Side-chain replacements in a nanobody against an arabinofuranosidase domain protein

The target is an alpha-L-arabinofuranosidase C-terminal domain-containing protein from Parabacteroides.

Target sequence: MEYEYTYQPVIRHYAVSGYDKQTNEVVIKLVNGENTPWNTSINLSNMKSVQSEGMQITLSGMDPDDENSYANPEKVVPVETVLKGIKPSFEMVCQPNSFTILRIPCER

Starting nanobody, numbered sequentially rather than by an antibody scheme: QVQLQESGGGLVQAGGSLRLSCAASGNTSSINAMGWYRQAPGKEREFVAGIRDGVESYADSVKGRFTISRDNAKNTVYLQMNSLKPEDTAVYYCAAFDSAILRLYWGQGTQVTVSS

Computed backbone of the complex, before any changes:
Amino acid sequence: MEYEYTYQPVIRHYAVSGYDKQTNEVVIKLVNGENTPWNTSINLSNMKSVQSEGMQITLSGMDPDDENSYANPEKVVPVETVLKGIKPSFEMVCQPNSFTILRIPCER
Amino acid sequence: QVQLQESGGGLVQAGGSLRLSCAASGNTSSINAMGWYRQAPGKEREFVAGIRDGVESYADSVKGRFTISRDNAKNTVYLQMNSLKPEDTAVYYCAAFDSAILRLYWGQGTQVTVSS
């Protein structure tokens, strides 16, 4: 694959959050564009309450140079798992080359 | 909110065929991926097939036997299952991903039983 420029930028880590008023959830989008696990800290201490369980949705095998890339070409539907042990402040590990969405029930 | 309704499951002899359907209703305008998972008794739910923006993906165990397709006008995904084997026996679940709100929806499941 040829570059149009000498180098293309690489997104290492990216995080953004919002609040879904319809479901009363914090929604966190985490992108790990590196080939190594990313230890990240999540701080929800500004919420009135945080539930101990939420949902994690993961796409693996993301191309770090394509911000719209979804995963491994063999798996096009994201994987959903229950995220347990949520506290107002907690740490988690984002898989290498992954797009992770957290949906955490919270009161603001 | 999105609701998913599966249909087309049932009992079939080995070597036979079934076609599953999953219709999505509600706020479906941002559903960019739909697919199928299955869960046999005592096993974890596993990926079967998916389709996102016209790109198909299959688990190795079903390649060449199963075909996924989507009718965007009807917001419906289909799974054509051919050359069925007893090991295909499972509850088949439909899933849909809303890319605007980053939420995954699940159906209630439909039983597929393949007798020898």
């Amino acid at each position: 694959m040829e570059y149009e420029y000498t180098y293309q930028p690489v997104i290492r880590h990216y995080a953004v959050s919002g609040y879904d008023k319809q479901t009363n959830e914090v929604v966190i989008k985490l992108v790990n564009g590196e080939n190594t696990p990313w230890n990240t800290s999540i701080n929800l201490s500004n919420m009135k309450s945080v539930q101990s369980e939420g949902m994690q949705i993961t796409l693996s095998g993301m191309d770090p140079d394509d911000e719209n890339s979804y995963a491994n070409p063999e798996k096009v539907v994201p994987v959903e798992t229950v995220l347990k042990g949520i506290k107002p402040s907690f740490e988690m590990v984002c898989q290498p080359n992954s797009f992770t969405i957290l949906r955490i029930p919270c009161e603001r | 909110q999105v609701q998913l309704q599966e249909s087309g499951g049932g009992l079939v002899q080995a070597g036979g065929s079934l076609r599953l359907s999953c219709a999505a209703s509600g706020n479906t305008s941002s559903i960019n991926a739909m697919g199928w998972y299955r869960q046999a008794p005592g096993k974890e739910r596993e990926f079967v097939a998916g389709i996102r923006d016209g790109v198909e993906s299959y688990a190795d165990s079903v390649k060449g036997r199963f075909t996924i397709s989507r009718d965007n006008a009807k917001n419906t995904v289909y799974l054509q299952m051919n050359s069925l084997k007893p090991e295909d026996t499972a509850v088949y679940y439909c899933a849909a991903f809303d890319s605007a709100i980053l939420r995954l929806y699940w159906g209630q499941g439909t039983q597929v039983t393949v007798s020898s």

Every structure and every effect on binding described here comes from computation, not from experiment.

The first round makes G50R/I101F, and predicted affinity goes down relative to the starting design, which serves as the reference. In that design, G50 of CDR2 only grazes target V76 and V77, while I101 of CDR3 hydrogen bonds through its backbone to target R103. The variant has no reliable pose. A long, charged arginine may fit poorly beside the valines, but its effect cannot be separated from that of the phenylalanine.

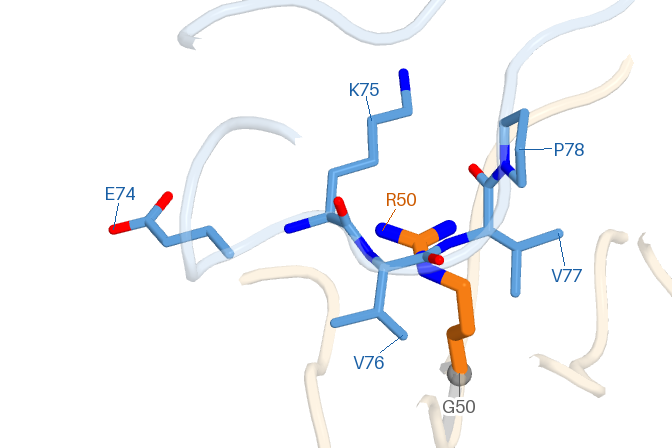
G50R is laid onto the earlier pose near target V76, V77 and P78, with the old side chain gray, the new one orange and target residues blue. In every panel, a dashed line is a polar contact in that particular model; the description keeps to bonds found in a majority of the models.

The next round pairs G50D/L104H, which is expected to come out behind the reference. L104, in CDR3, lies against target E80, and G50 sits at the edge of the same valines as before. Both replacements add polarity, and burying polar groups without partners is costly. That is only a possible explanation, since the variant cannot be placed with confidence.

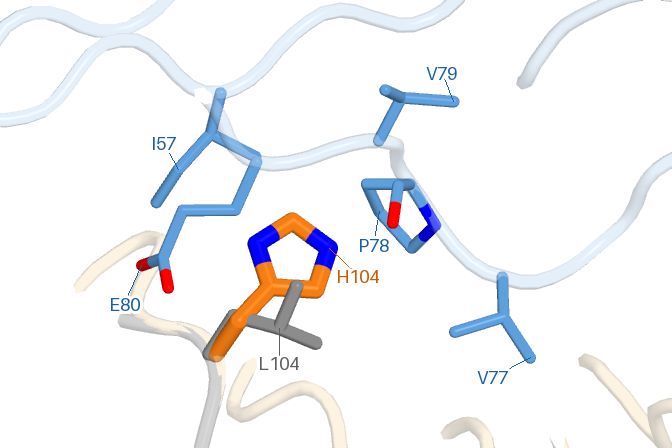
L104H is laid onto the earlier pose near target I57, P78 and E80.

L102Y/L104R, both in CDR3, seems to diminish affinity in the model. In the reference, binder L102 rests against target K29 and I101, and L104 against target E80. An arginine might be expected to pair with that glutamate, but no dependable pose emerges to support the idea. Either its charge or the bulk of the tyrosine could be responsible.

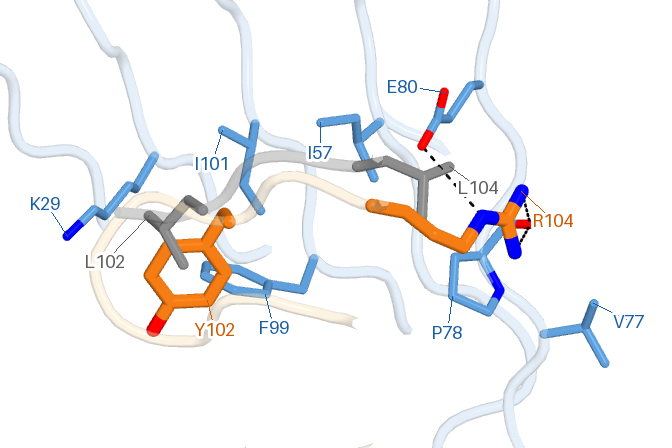
L102Y and L104R are shown with target K29, I57, E80 and I101.

Carrying I101L/L104M, the binder is predicted to outperform the reference. Binder L101 keeps the backbone hydrogen bond to target R103 and adds contact with target M1. M104 still meets target E80 but also reaches I57, as suits a flexible, unbranched, nonpolar side chain.

The pose shifts as well. Binder A33 comes against target P78, and binder R52 trades its packing on target Y70 for E74 while gaining a hydrogen bond to the V76 backbone. An unfavorable approach between binder D60 and target E74 disappears. The gain belongs to the pair, and both replacements enter the new reference.

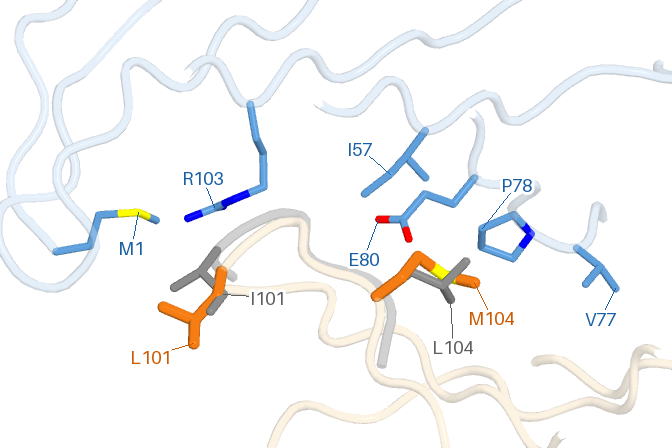
L104M and I101L are shown with target M1, I57, E80 and R103.

The F97D variant is predicted to bind far worse and is dropped. F97, in CDR3, lays its ring against target I57, P78 and I101, a nonpolar patch. Aspartate is small and charged, and with it no trustworthy pose is found. Because this replacement comes alone, the loss can be assigned to position 97, probably because a carboxylate gives up the packing and is expensive to strip of water.

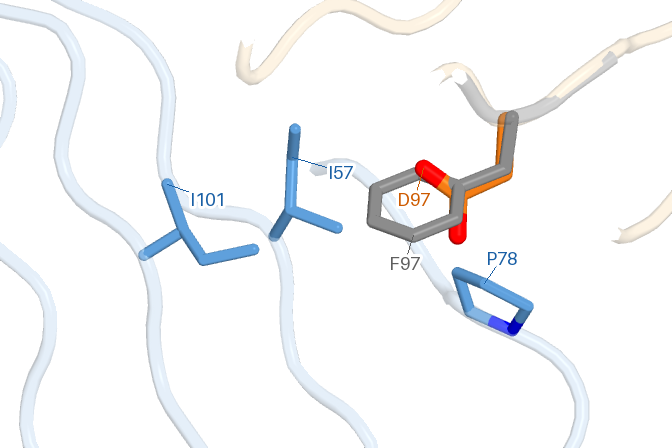
F97D is laid onto the earlier pose beside target I57, P78 and I101.

With R52M/V55W in CDR2, predicted affinity falls. In the reference, R52 hydrogen bonds to the backbone of target P73, E74 and V76 and lies along E74, whereas V55 only brushes target K75. Methionine cannot donate those bonds, and tryptophan adds considerable bulk. The pose of the variant is uncertain, and the blame cannot be divided.

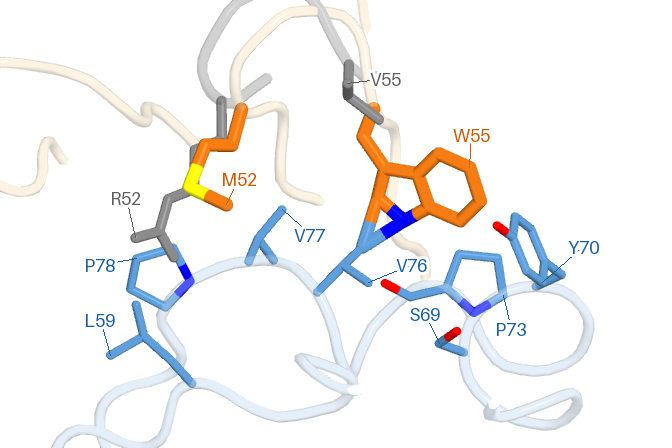
R52M and V55W are shown with target Y70, P73, V76 and V77.

R52Q on its own should, by the computation, finish far behind the reference. Glutamine can donate hydrogen bonds, but it is shorter than arginine and uncharged, and the variant does not settle into a credible pose. The inference is that polarity alone is insufficient: the target's backbone around P73 to V76 seems to need the reach and multiple donors of a guanidinium group.

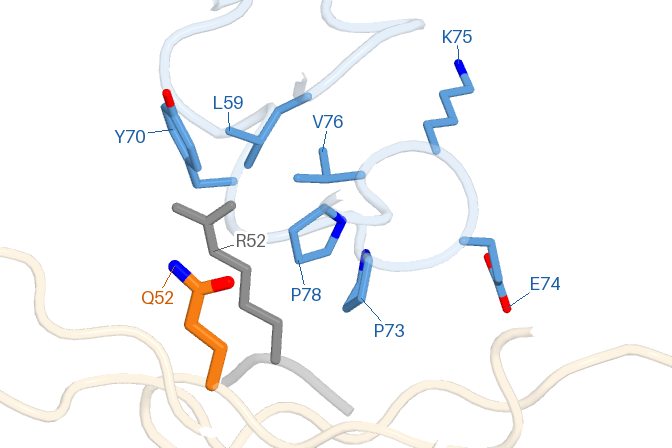
R52Q is shown with target P73, E74, K75 and V76.

G50R/R52K appears to diminish predicted affinity greatly. Lysine preserves the positive charge at 52 but not the flat array of donors that engages the target backbone. Arginine at 50 again fills a place where glycine just skims target V77. With no reliable pose, the result is consistent with a need for arginine at 52, for little bulk at 50, or both.

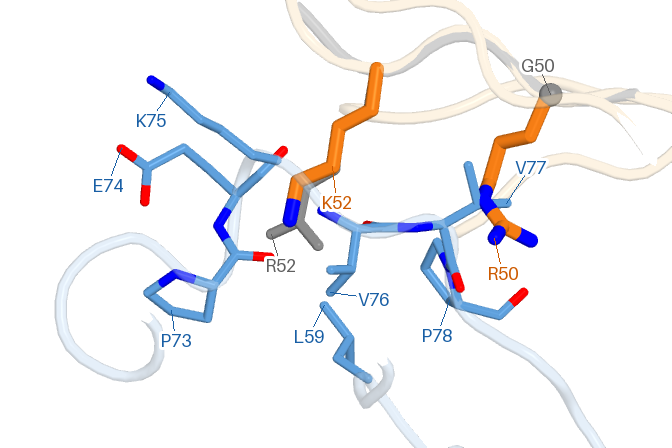
R52K and G50R are laid onto the earlier pose near target P73, E74, V76 and V77.

The binder with S57F/F97M is predicted to underperform the reference by a wide margin. S57, in CDR2, makes only glancing contact with target V77, while F97 covers target I57, P78 and I101. Methionine keeps position 97 nonpolar but lacks a broad, rigid face, and a new ring at 57 may crowd the interface. The variant cannot be positioned well enough to tell which matters.

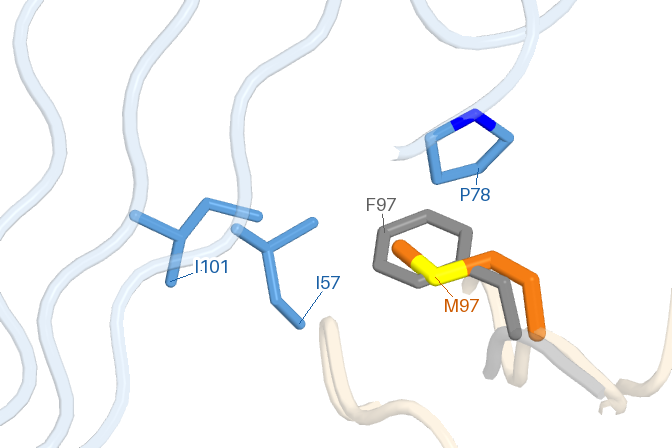
F97M is shown with target I57, P78 and I101.

The L101P variant, with weaker predicted binding, is set aside. Binder L101 touches target M1 and forms a backbone hydrogen bond with target R103. Proline has no amide hydrogen and restricts the backbone, so it may disturb that bond or the shape of CDR3. No convincing pose is available to check this.

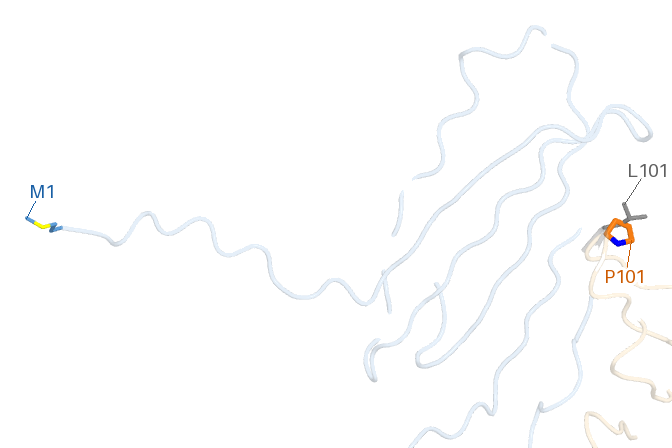
L101P is shown with target M1.

For A33F, in CDR1, predicted affinity rises sharply. Alanine contacts only target P78, whereas phenylalanine spans both V77 and P78, and binder M104 now also meets P78. Aromatic rings pack well against proline, and the larger side chain probably covers nonpolar surface that the methyl group leaves open. This single replacement accounts for the gain and is carried into the reference.

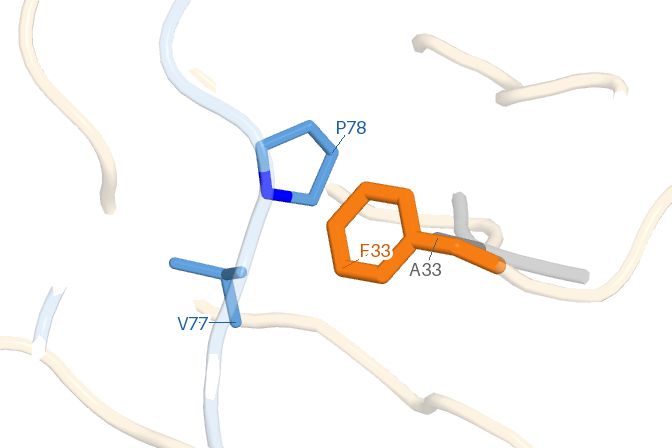
A33F is shown with target V77 and P78.

F33L/F97W is expected to land far behind this reference. L33 retains target P78 but loses V77. W97 keeps the contacts of F97 with target I57 and I101 and adds L59 and P78, so a longer list of neighbors does not ensure a better fit. Loss of the ring at 33 is a plausible cause, although the tryptophan could also be too large.

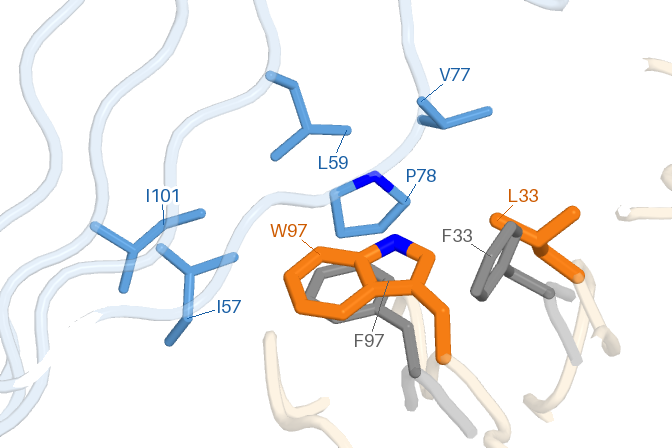
F97W and F33L are shown with target I57, L59, V77, P78 and I101.

F33A/M104L, which restores the starting residues at both positions, seems to reduce modelled affinity severely. A33 gives up target V77 and P78 and merely grazes V76. L104 keeps target E80 but loses I57 and P78. The pose shifts, taking binder F97 off target I57, and new packing of binder Y37 on target V77 and of binder R52 and S57 on target V76 does not compensate. Since A33F alone brings a large gain, its reversal could explain much of the loss.

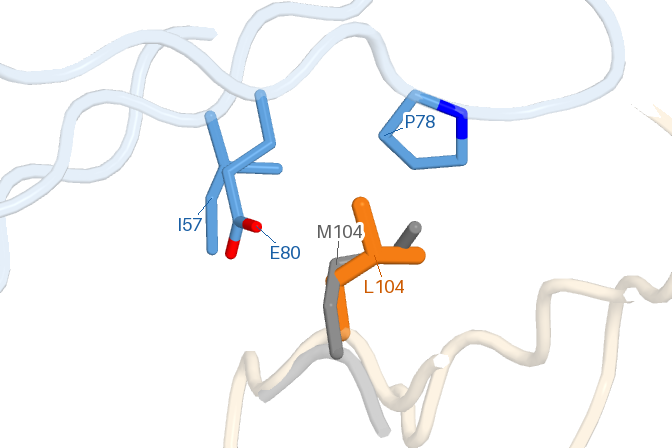
M104L is shown with target I57, P78 and E80.

Bearing F97M/L102V, the binder is computed to fall well short of the reference. M97 contacts target I57 and P78 but no longer I101. Binder L102 packs against target I101 and makes a backbone hydrogen bond to target R103, whereas V102 has only marginal contacts, including with those residues and K29. Binder F33 also slips off target V77. Together the replacements appear to loosen the nonpolar packing, particularly over target I101.

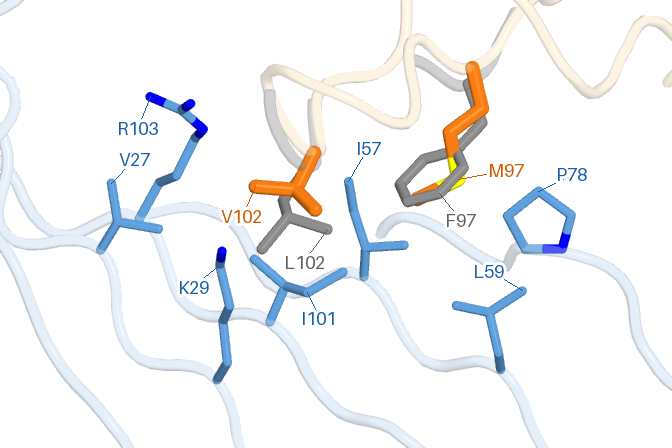
L102V and F97M are shown with target K29, I57, P78, I101 and R103.

The A100I variant brings essentially no predicted gain or loss. Neither alanine nor isoleucine at this CDR3 position makes a lasting contact with the target, so the added nonpolar surface presumably has nothing to pack against. The reference keeps A100.

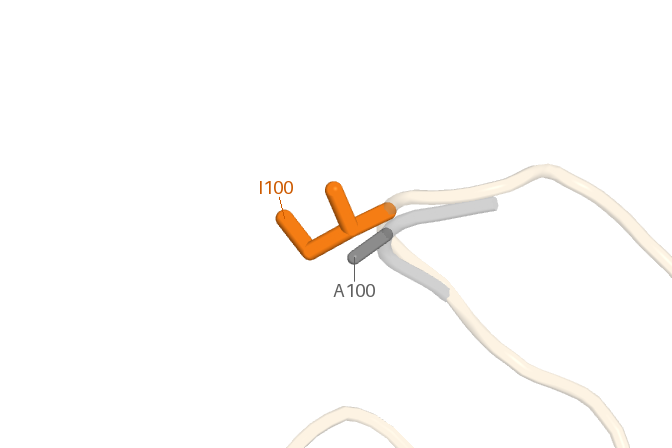
A100I is shown, with no target residue close enough to be drawn.

With L102V/R103E, predicted affinity goes up. Binder R103 has only slight contact with target T23, I57 and R103, the last of which shares its charge. E103 instead lies against target K29 and forms a salt bridge with it. V102 now packs against target K29, F99 and I101.

The pose shifts again. Binder R45 gains a salt bridge to target E80, binder F47 meets target P73, and binder R52 meets target L59. Meanwhile binder F97 leaves target I57 and I101, and binder L101 loses its backbone bond to target R103. Charge complementarity is an attractive explanation, but neither replacement is examined alone, and the contrast with F97M/L102V suggests that the fit of valine depends on its context. Both are kept.

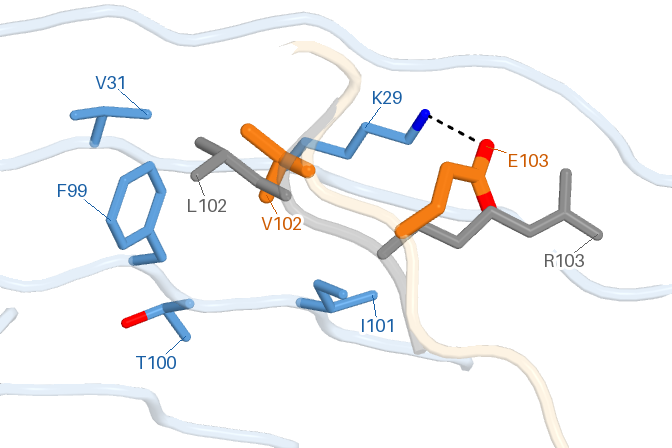
L102V and R103E are shown with target K29, F99 and I101, the old binder being laid onto the new pose.

This design is the best of the series. It carries A33F/I101L/L102V/R103E/M104 relative to the start, the methionine arising from L104M, and is predicted to bind far better, with a confidently modelled interface.

Final sequence: QVQLQESGGGLVQAGGSLRLSCAASGNTSSINFMGWYRQAPGKEREFVAGIRDGVESYADSVKGRFTISRDNAKNTVYLQMNSLKPEDTAVYYCAAFDSALVEMYWGQGTQVTVSS

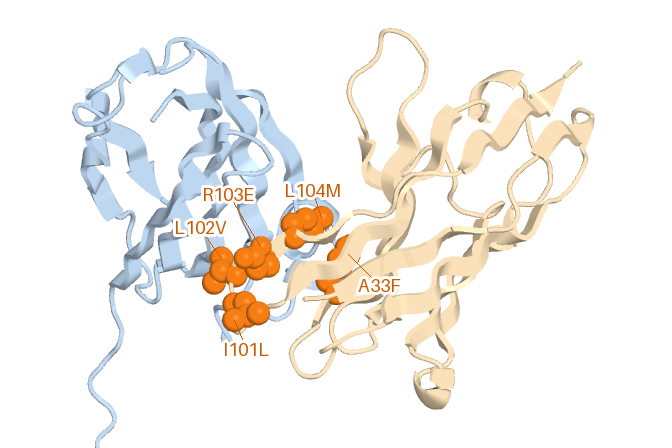
The whole final complex is shown with the target pale blue, the binder pale orange and the side chains that differ from the start as orange spheres.

The predictions favor a binder that covers the target's V77 and P78 and the neighboring nonpolar strand residues I57, L59, F99 and I101. Phenylalanine at binder position 33, over V77 and P78, is the best-supported gain. Phenylalanine is also preferred at 97, where it finally contacts target L59, P78 and F99. Methionine at 104 reaches target I57 and P78, and valine at 102 meets target F99 and I101, though each, like leucine at 101, is supported only in combination.

Around this packing, the predictions favor well-matched polar groups: arginine at binder position 52 to hydrogen bond with the target backbone, finally at S60 and V76, and glutamate at 103 opposite target K29. The binder framework contributes too, with R45 pairing with target E80 and Y37 bonding to the backbone of target P78.

The clearest things to avoid are aspartate at binder position 97, glutamine at 52 and proline at 101. Variants with a charged residue at 50, a polar one at 104, a smaller one at 33, or other substitutes at 52 and 97 also have weaker predicted binding, always alongside a second replacement. Extra nonpolar bulk that does not reach the target, as at 100, offers no predicted benefit.